The target is a sigma-70 family RNA polymerase sigma factor from Chitinophaga.

Target sequence: MFYKKMEAATFETIYRQKYEVFCIAAYAILGNREDAKDIVINLFADIWEKREYYRIDDIERYMWTSVKNRCFNHLTKKAFQEVRQLDYQLTLRDYVLPEVYSREVKEMLTHAVNEMPPQRLQVFTSIYLDDKKYQETANNMGISINSVKTHMKLALKHLRVRLLENF

Starting minibinder sequence: MVSFSEDDAIFELLLALVIKTDDDSDDDDIEKLVDLVKEYKKELKEIDDPDPEEVLQATFKLFIN

The two are predicted to dock like this:
């Protein structure tokens, strides 16, 4: 199977579409805005440097795996430096991963969810937390399935807007 | 009142769902992603006390599919 060389225009399109999303994902893990930007910028630099080896249809999957791994490596390196200054009797595992995701981002999403209008919150809770199907939710609440779809779409949009506002 | 402070898997999968959808996502795309997230939530519930890598593995499956 031959890999297609990525053209500059294709790289620029992916960068414009995905930079902020990957920064938010990295920020949710690292809890530090500048570290998140550094992780993602370095990822894009590596993709450009190695562009002759990537297939366009696989690049987003590669980027997610790479962001995850780079964030964990960053956390491990930072925690290792702090453990050296404290006590060798404690393991890196005990300090590296007490929280996988930033408490600030968790609290922000929690507040955003609970800010929803009551009917929208009820739809979101039924579908996402209680694992109900869309039609089941519509029946239980006495509303149309189109209303359930609209509420769910607007719930996700609200959360996305709040994530982007706080980045 | 909803809280995510004690459940990293529920938080991570919500974050992935929010990030994967955008203003151009239609209702059918959103419903398919929600169904996929429910499958990964079930897989994670079957793991007793999942570590951070197991939680991220489930999120990664969402972006692959």

All structures and binding effects described here come from computation, and none has been measured.

The first mutant carries p.Leu56Asp in the binder's third helix and ranks about the same as the starting design, which remains the baseline. Leu56 rests against target Lys68 and Phe72. Aspartate gives up Phe72 but forms a salt bridge with Lys68, so a charge pair may make up for the lost hydrophobic contact.

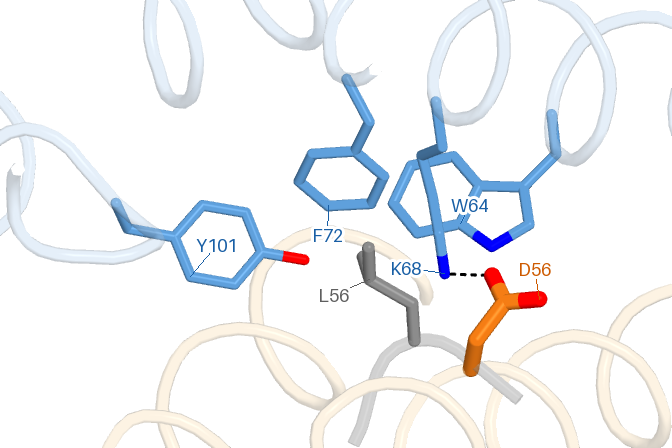
The swap p.Leu56Asp near target Lys68 and Phe72, with the old side chain in gray, the new one in orange and target residues in blue. Only one of the repeated predictions is pictured each time, with dashes for its possible hydrogen bonds; the text counts only contacts that most of the models share.

With p.Lys38Ile, in the second helix, predicted binding is essentially unchanged. Isoleucine keeps the lysine's contacts with target Ile127 and Asp131 but loses its hydrogen bond to the backbone of Lys132. That bond seems dispensable, although new contacts elsewhere may compensate.

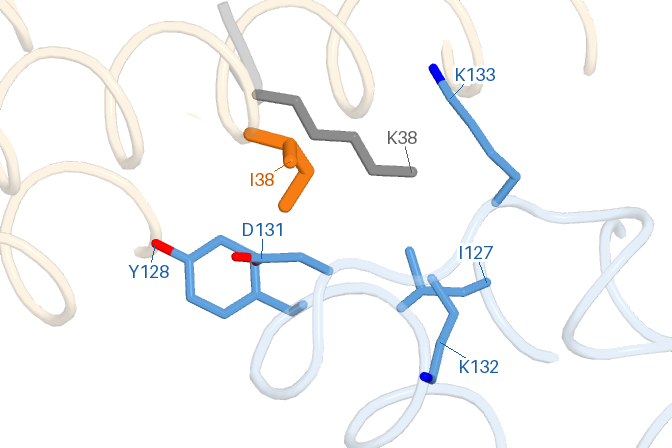
The swap p.Lys38Ile beside target Ile127, Asp131 and Lys132.

Combining p.Ser3Glu, p.Glu31Ala and p.Lys38Asp is expected neither to help nor to hurt. Binder position 3 still only grazes target Thr110, and Ala31 retains the contact with target Tyr134. Asp38 loses the lysine's interactions and puts a negative charge near target Asp131. The lack of a net penalty again suggests that position 38 is tolerant.

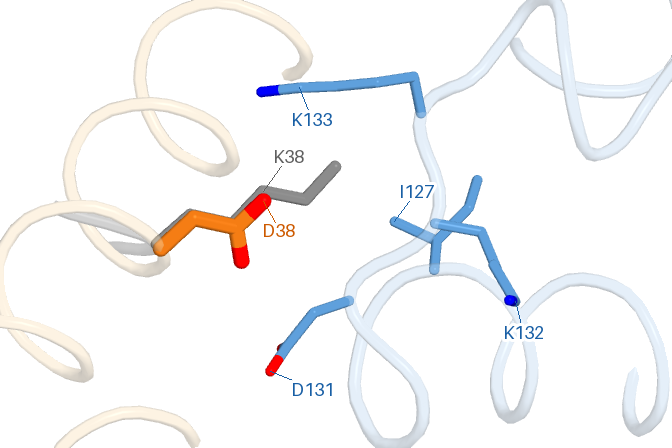
The swap p.Lys38Asp with target Ile127, Asp131 and Lys132.

The mutant p.Asp23Tyr, in the loop after the first helix, ranks level with the baseline. Tyrosine lies against target Lys157, which aspartate scarcely reaches. Nearby, target Lys153 trades a hydrogen bond with binder Ser25 for a salt bridge with binder Asp27, with no evident net benefit.

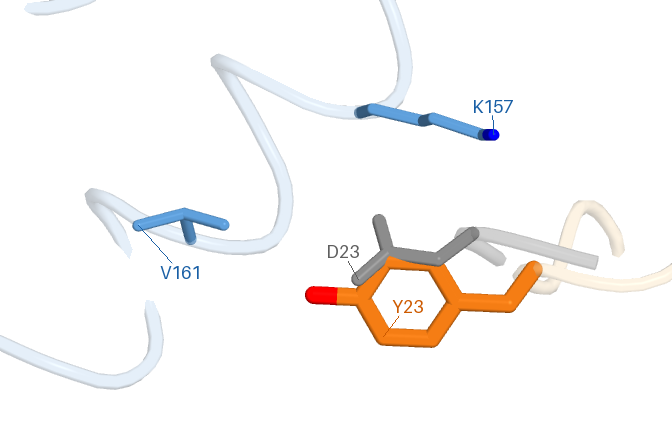
The swap p.Asp23Tyr near target Lys157 and Val161.

Together, p.Ser3Pro, p.Phe4Thr and p.Phe60His weaken predicted binding. Phe4 covers target Thr110 and Val113, whereas neither Pro3 nor Thr4 holds a steady contact, and neighboring binder Val2 also lets go of the target. His60 hydrogen-bonds to target Thr65 but loses the phenylalanine's contact with Trp64. Release of the binder's N-terminal loop is a plausible cause, though the swaps cannot be separated.

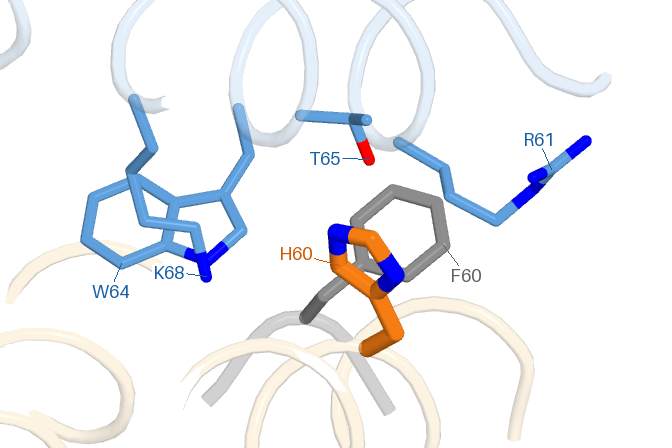
The swap p.Phe60His beside target Trp64 and Thr65.

The pair p.Asp22Ser and p.Asp28Glu leaves the ranking about where it is. Binder position 22 skims target Arg160 with either side chain, and position 28 loses only a marginal contact with target Lys149. Both appear peripheral.

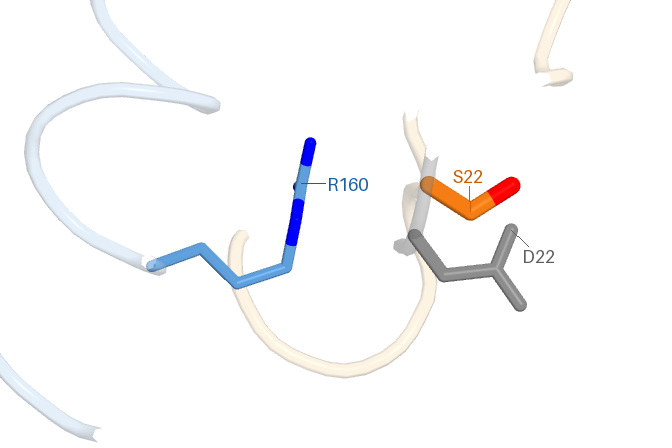
The swap p.Asp22Ser next to target Arg160.

A mutant with p.Leu13Tyr and p.Ile64Leu is a comparable predicted binder. Position 13 stays at the fringe of target Tyr128. Binder Leu64 still touches target Arg61 and adds target Trp64, but loses a backbone hydrogen bond to Arg61, perhaps an even exchange.

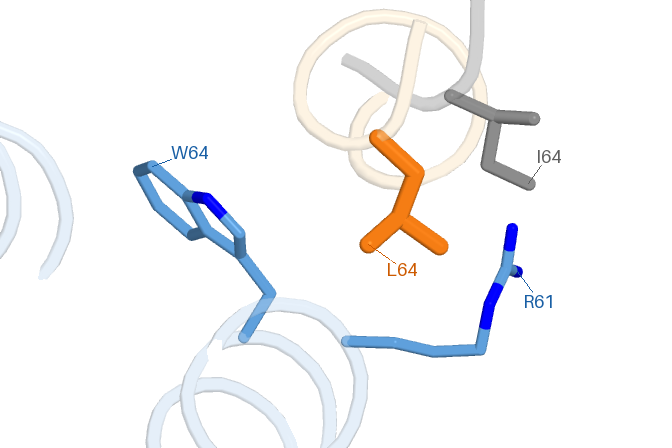
The swap p.Ile64Leu with target Arg61 and Trp64.

For p.Leu14Arg, p.Glu53His and p.Leu56Met together, predicted binding is far weaker. Leu14, in the first helix, sits among target Phe124, Tyr128 and Leu159. Arginine leaves Phe124 and Leu159 and forms a salt bridge with target Asp131, while binder Ile10 loses its hold on target Tyr128. His53 remains marginal, and Met56 keeps target Phe72 but not Lys68. The likeliest reading is that a salt bridge cannot repay the loss of packing in a hydrophobic pocket, though the arginine is not tested alone.

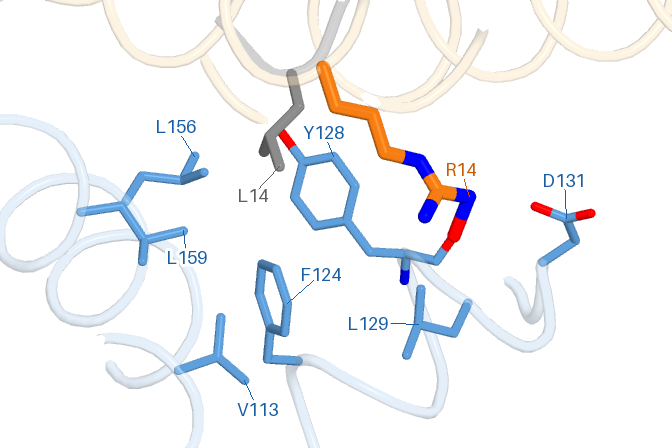
The swap p.Leu14Arg among target Phe124, Tyr128, Asp131 and Leu159.

The combination of p.Leu17Tyr, p.Asp22Asn and p.Leu56Lys ranks far worse. No reliable bound arrangement emerges, so there are no new contacts to interpret. In the baseline, Leu17 lies against target Tyr128 and Leu156, where tyrosine might be too bulky, and Leu56 meets target Lys68, which might repel another lysine. Both explanations are conjecture.

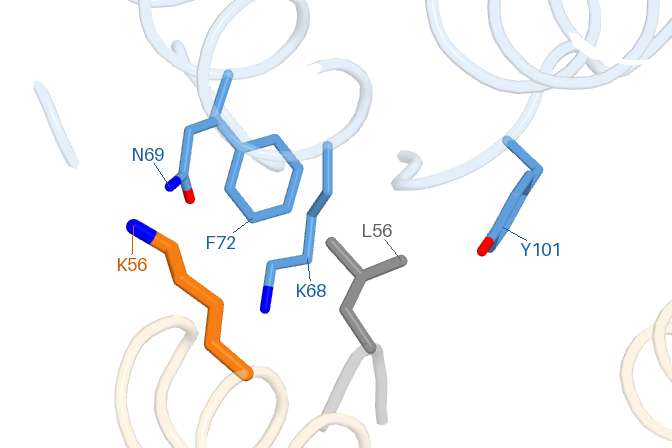
The swap p.Leu56Lys laid onto the baseline's pose, near target Lys68 and Phe72.

Making p.Phe4Met, p.Phe11Met and p.Glu53Asp at once is expected to reduce affinity. Phe11 spans target Tyr101, Val105, Lys106 and Leu109, while methionine retains only Lys106 and Leu109. Met4 gains a backbone hydrogen bond to target Thr110 but loses Val113, and position 53 has little contact to lose. The broad, rigid rings probably fill this surface better than flexible methionines.

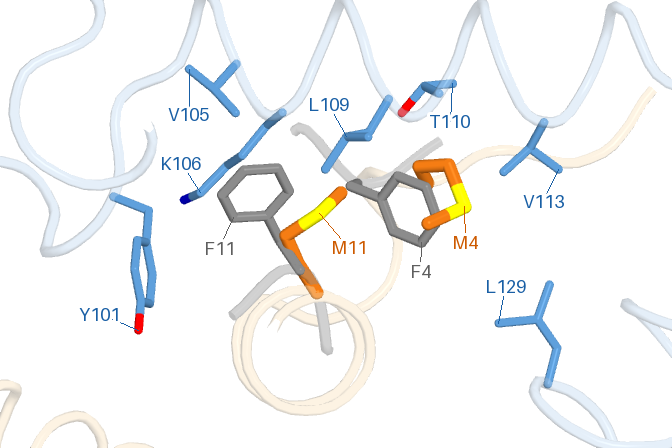
The swaps p.Phe11Met and p.Phe4Met along target Tyr101, Val105, Lys106, Leu109, Thr110 and Val113.

The mutant with p.Met1Glu and p.Ile19Leu ranks better and replaces the starting design as the baseline. Position 1 only brushes target Asn114 either way. Leu19 keeps target Val21 and Ala25 and drops Trp64, while in the third helix Glu53 gains target Phe72 and Leu56 gains target Ile29. The helices may seat better, but the contacts at the swapped positions do not explain the gain.

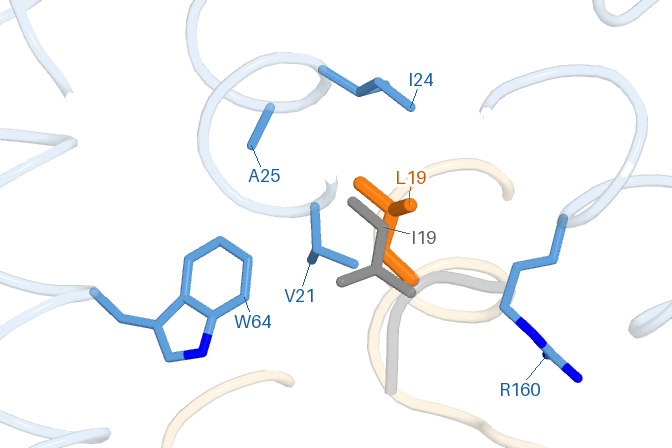
The swap p.Ile19Leu near target Val21, Ala25 and Trp64.

Adding p.Glu12Tyr and p.Leu14Ile makes no appreciable difference to predicted binding, and neither is kept. Tyr12 holds target Tyr101 and adds Ala28. Ile14 loses target Leu109 and Leu159 but stays against Phe124 and Tyr128. The pocket seems to accept another aliphatic residue, unless the tyrosine masks a cost.

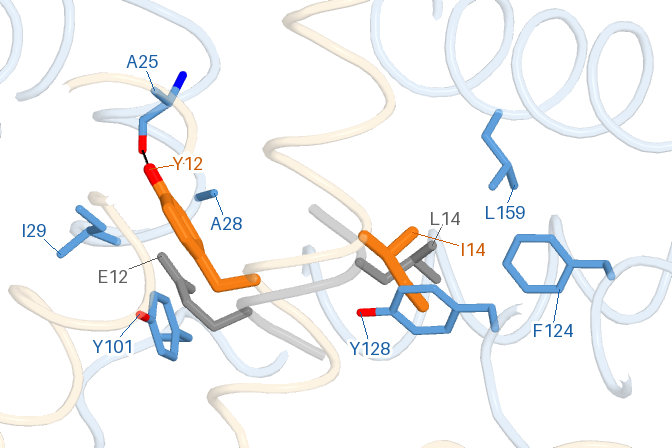
The swaps p.Leu14Ile and p.Glu12Tyr with target Ala28, Tyr101, Phe124 and Tyr128.

With p.Glu1Ala and p.Phe63Gly, the design is a poorer predicted binder. Position 1 remains marginal, but glycine all but removes the contact that Phe63 makes with target Trp64. Glycine also tends to destabilize helices, so position 63 is the likelier source of the loss.

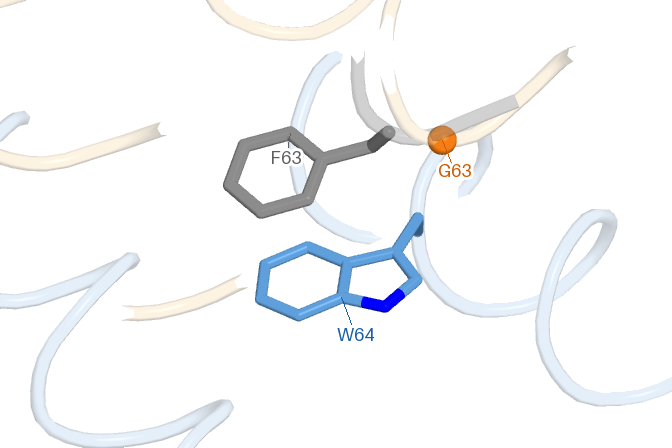
The swap p.Phe63Gly beside target Trp64.

On its own, p.Phe63Leu is expected to enhance affinity, and it joins the baseline. Leucine preserves the contact with target Trp64, while binder Leu15 now reaches target Tyr101, and binder Val55 and Leu56 reach target Val100. A smaller hydrophobic side chain may let the third helix settle more closely against the target.

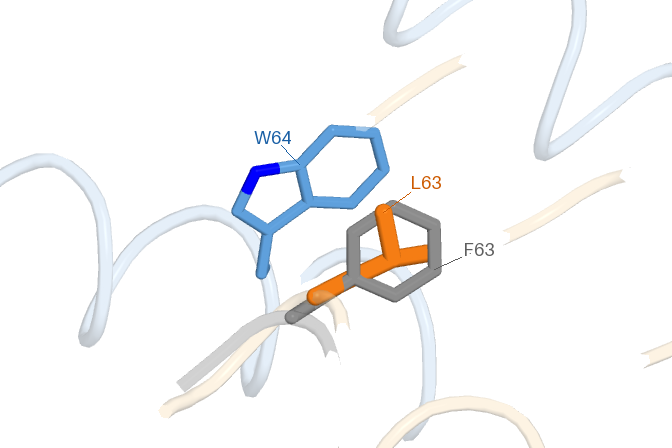
The swap p.Phe63Leu beside target Trp64.

At the same position, p.Leu63Ala ranks worse, so leucine stays. Alanine still touches target Trp64, but the contacts of binder Leu15 with target Tyr101, Pro52 with target Leu97 and Val55 with target Val100 disappear. Since alanine favors helices, the series points to a preferred size, with glycine and alanine too small and phenylalanine larger than ideal.

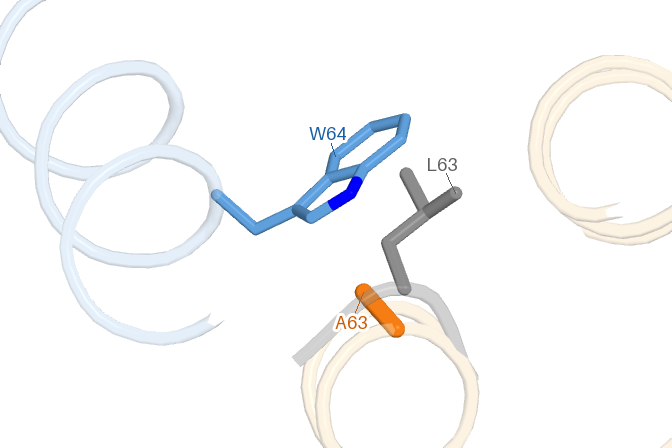
The swap p.Leu63Ala beside target Trp64.

The set p.Ser5Gln, p.Phe11Leu and p.Leu19Val is expected to hurt. Position 5 has no stable contact before or after. Leu11 loses target Tyr101 and Val105, just as methionine does, and Val19 exchanges target Ile24 and Ala25 for Trp64. The repeated pattern argues for a ring at position 11, although the valine may share the cost.

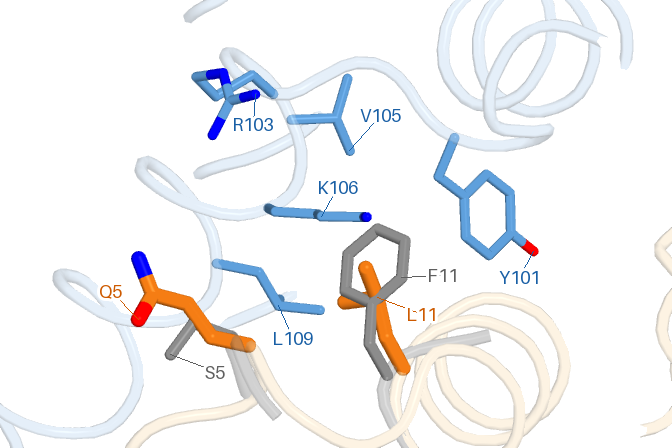
The swaps p.Phe11Leu and p.Ser5Gln near target Tyr101, Val105, Lys106 and Leu109.

Pairing p.Asp27Glu with p.Leu56Ile gives much the same ranking, and the baseline stands. Glu27 replaces a salt bridge to target Lys153 with packing and adds a hydrogen bond to target Thr150. Ile56 keeps target Ile29 and Phe72 but loses Lys68, Val100 and Tyr101. Either those contacts matter little or gains elsewhere offset them.

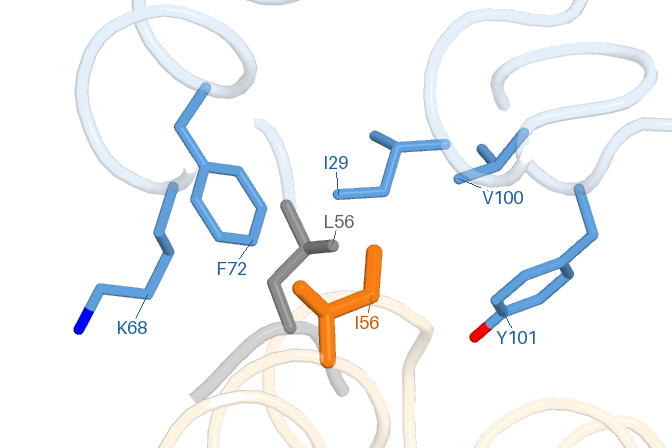
The swap p.Leu56Ile among target Ile29, Lys68, Phe72, Val100 and Tyr101.

With p.Val2Lys, p.Glu12Gly and p.Thr21Val, predicted binding is stronger, and all three enter the baseline. Lys2 keeps target Asn114 and Leu129 and trades Val113 for Thr125, while binder Phe4 and Ser5 gain backbone hydrogen bonds to target Thr110 and Lys106, respectively. Gly12 largely withdraws from target Tyr101, and Val21 holds target Arg160 through its backbone alone. A better seated N-terminal loop could explain the result, but no single swap can take the credit.

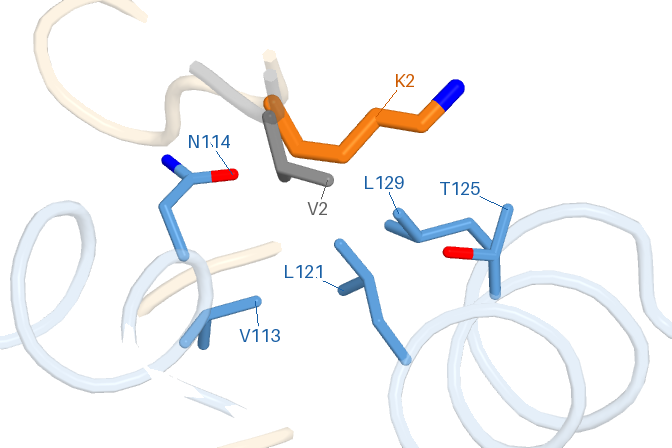
The swap p.Val2Lys near target Val113, Asn114, Thr125 and Leu129.

A mutant carrying p.Ile10Thr, p.Asp27Glu and p.Gln57Asn ranks on a par with the baseline and is not adopted. Thr10 loses packing against target Tyr128 but keeps the backbone hydrogen bond, and Asn57 likewise keeps only its hydrogen bond to target Lys68. Glu27 again reaches target Thr150 and gives up the salt bridge to Lys153. These positions appear to allow some variation.

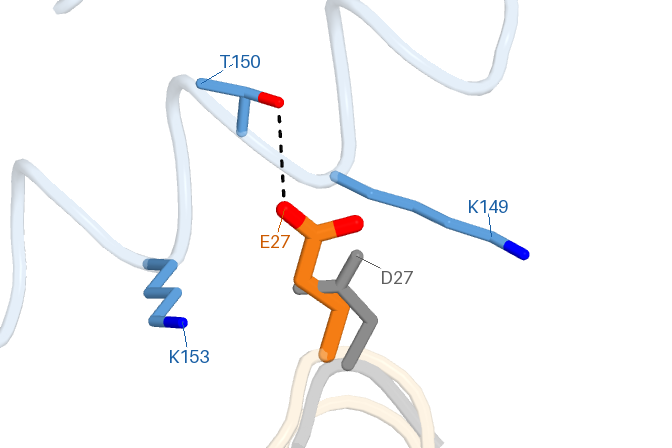
The swap p.Asp27Glu with target Lys149, Thr150 and Lys153.

The best design overall carries p.Met1Glu, p.Val2Lys, p.Glu12Gly, p.Ile19Leu, p.Thr21Val and p.Phe63Leu. It ranks far better than the start, and its interface is predicted with confidence.

Final sequence: EKSFSEDDAIFGLLLALVLKVDDDSDDDDIEKLVDLVKEYKKELKEIDDPDPEEVLQATFKLLIN

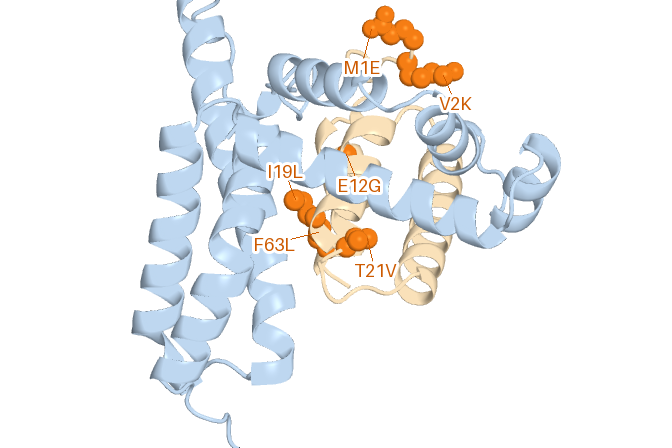
The whole final complex, with the target in pale blue, the binder in pale orange and side chains that differ from the start as orange spheres.

The predictions favor a binder whose first helix presents a well-fitted hydrophobic face. That means an aromatic ring at position 11 against target Tyr101, Val105, Lys106 and Leu109, an aliphatic residue at 14 against target Phe124 and Tyr128, leucine at 17 against target Tyr128 and Leu156, and leucine at 19 against target Val21, Ile24 and Ala25. They also favor an N-terminal loop held down by Phe4 and by backbone hydrogen bonds. These preferences are inferred from mutants with several swaps. The cleanest evidence is at binder position 63, where leucine suits target Trp64 better than phenylalanine or alanine. Binder Phe60 meets the same tryptophan and is probably worth keeping.

Binder positions 22, 23, 27, 28, 31 and 38 tolerate the swaps tried, and 56 accepts aspartate or isoleucine, but none of these changes brings a predicted gain. The predictions argue against a charge at 14, loss of the rings at 4 and 11, and a very small residue at 63, and they suggest caution with tyrosine at 17 or lysine at 56. Where a new salt bridge or hydrogen bond would cost packing in the hydrophobic center of the interface, they favor keeping the packing.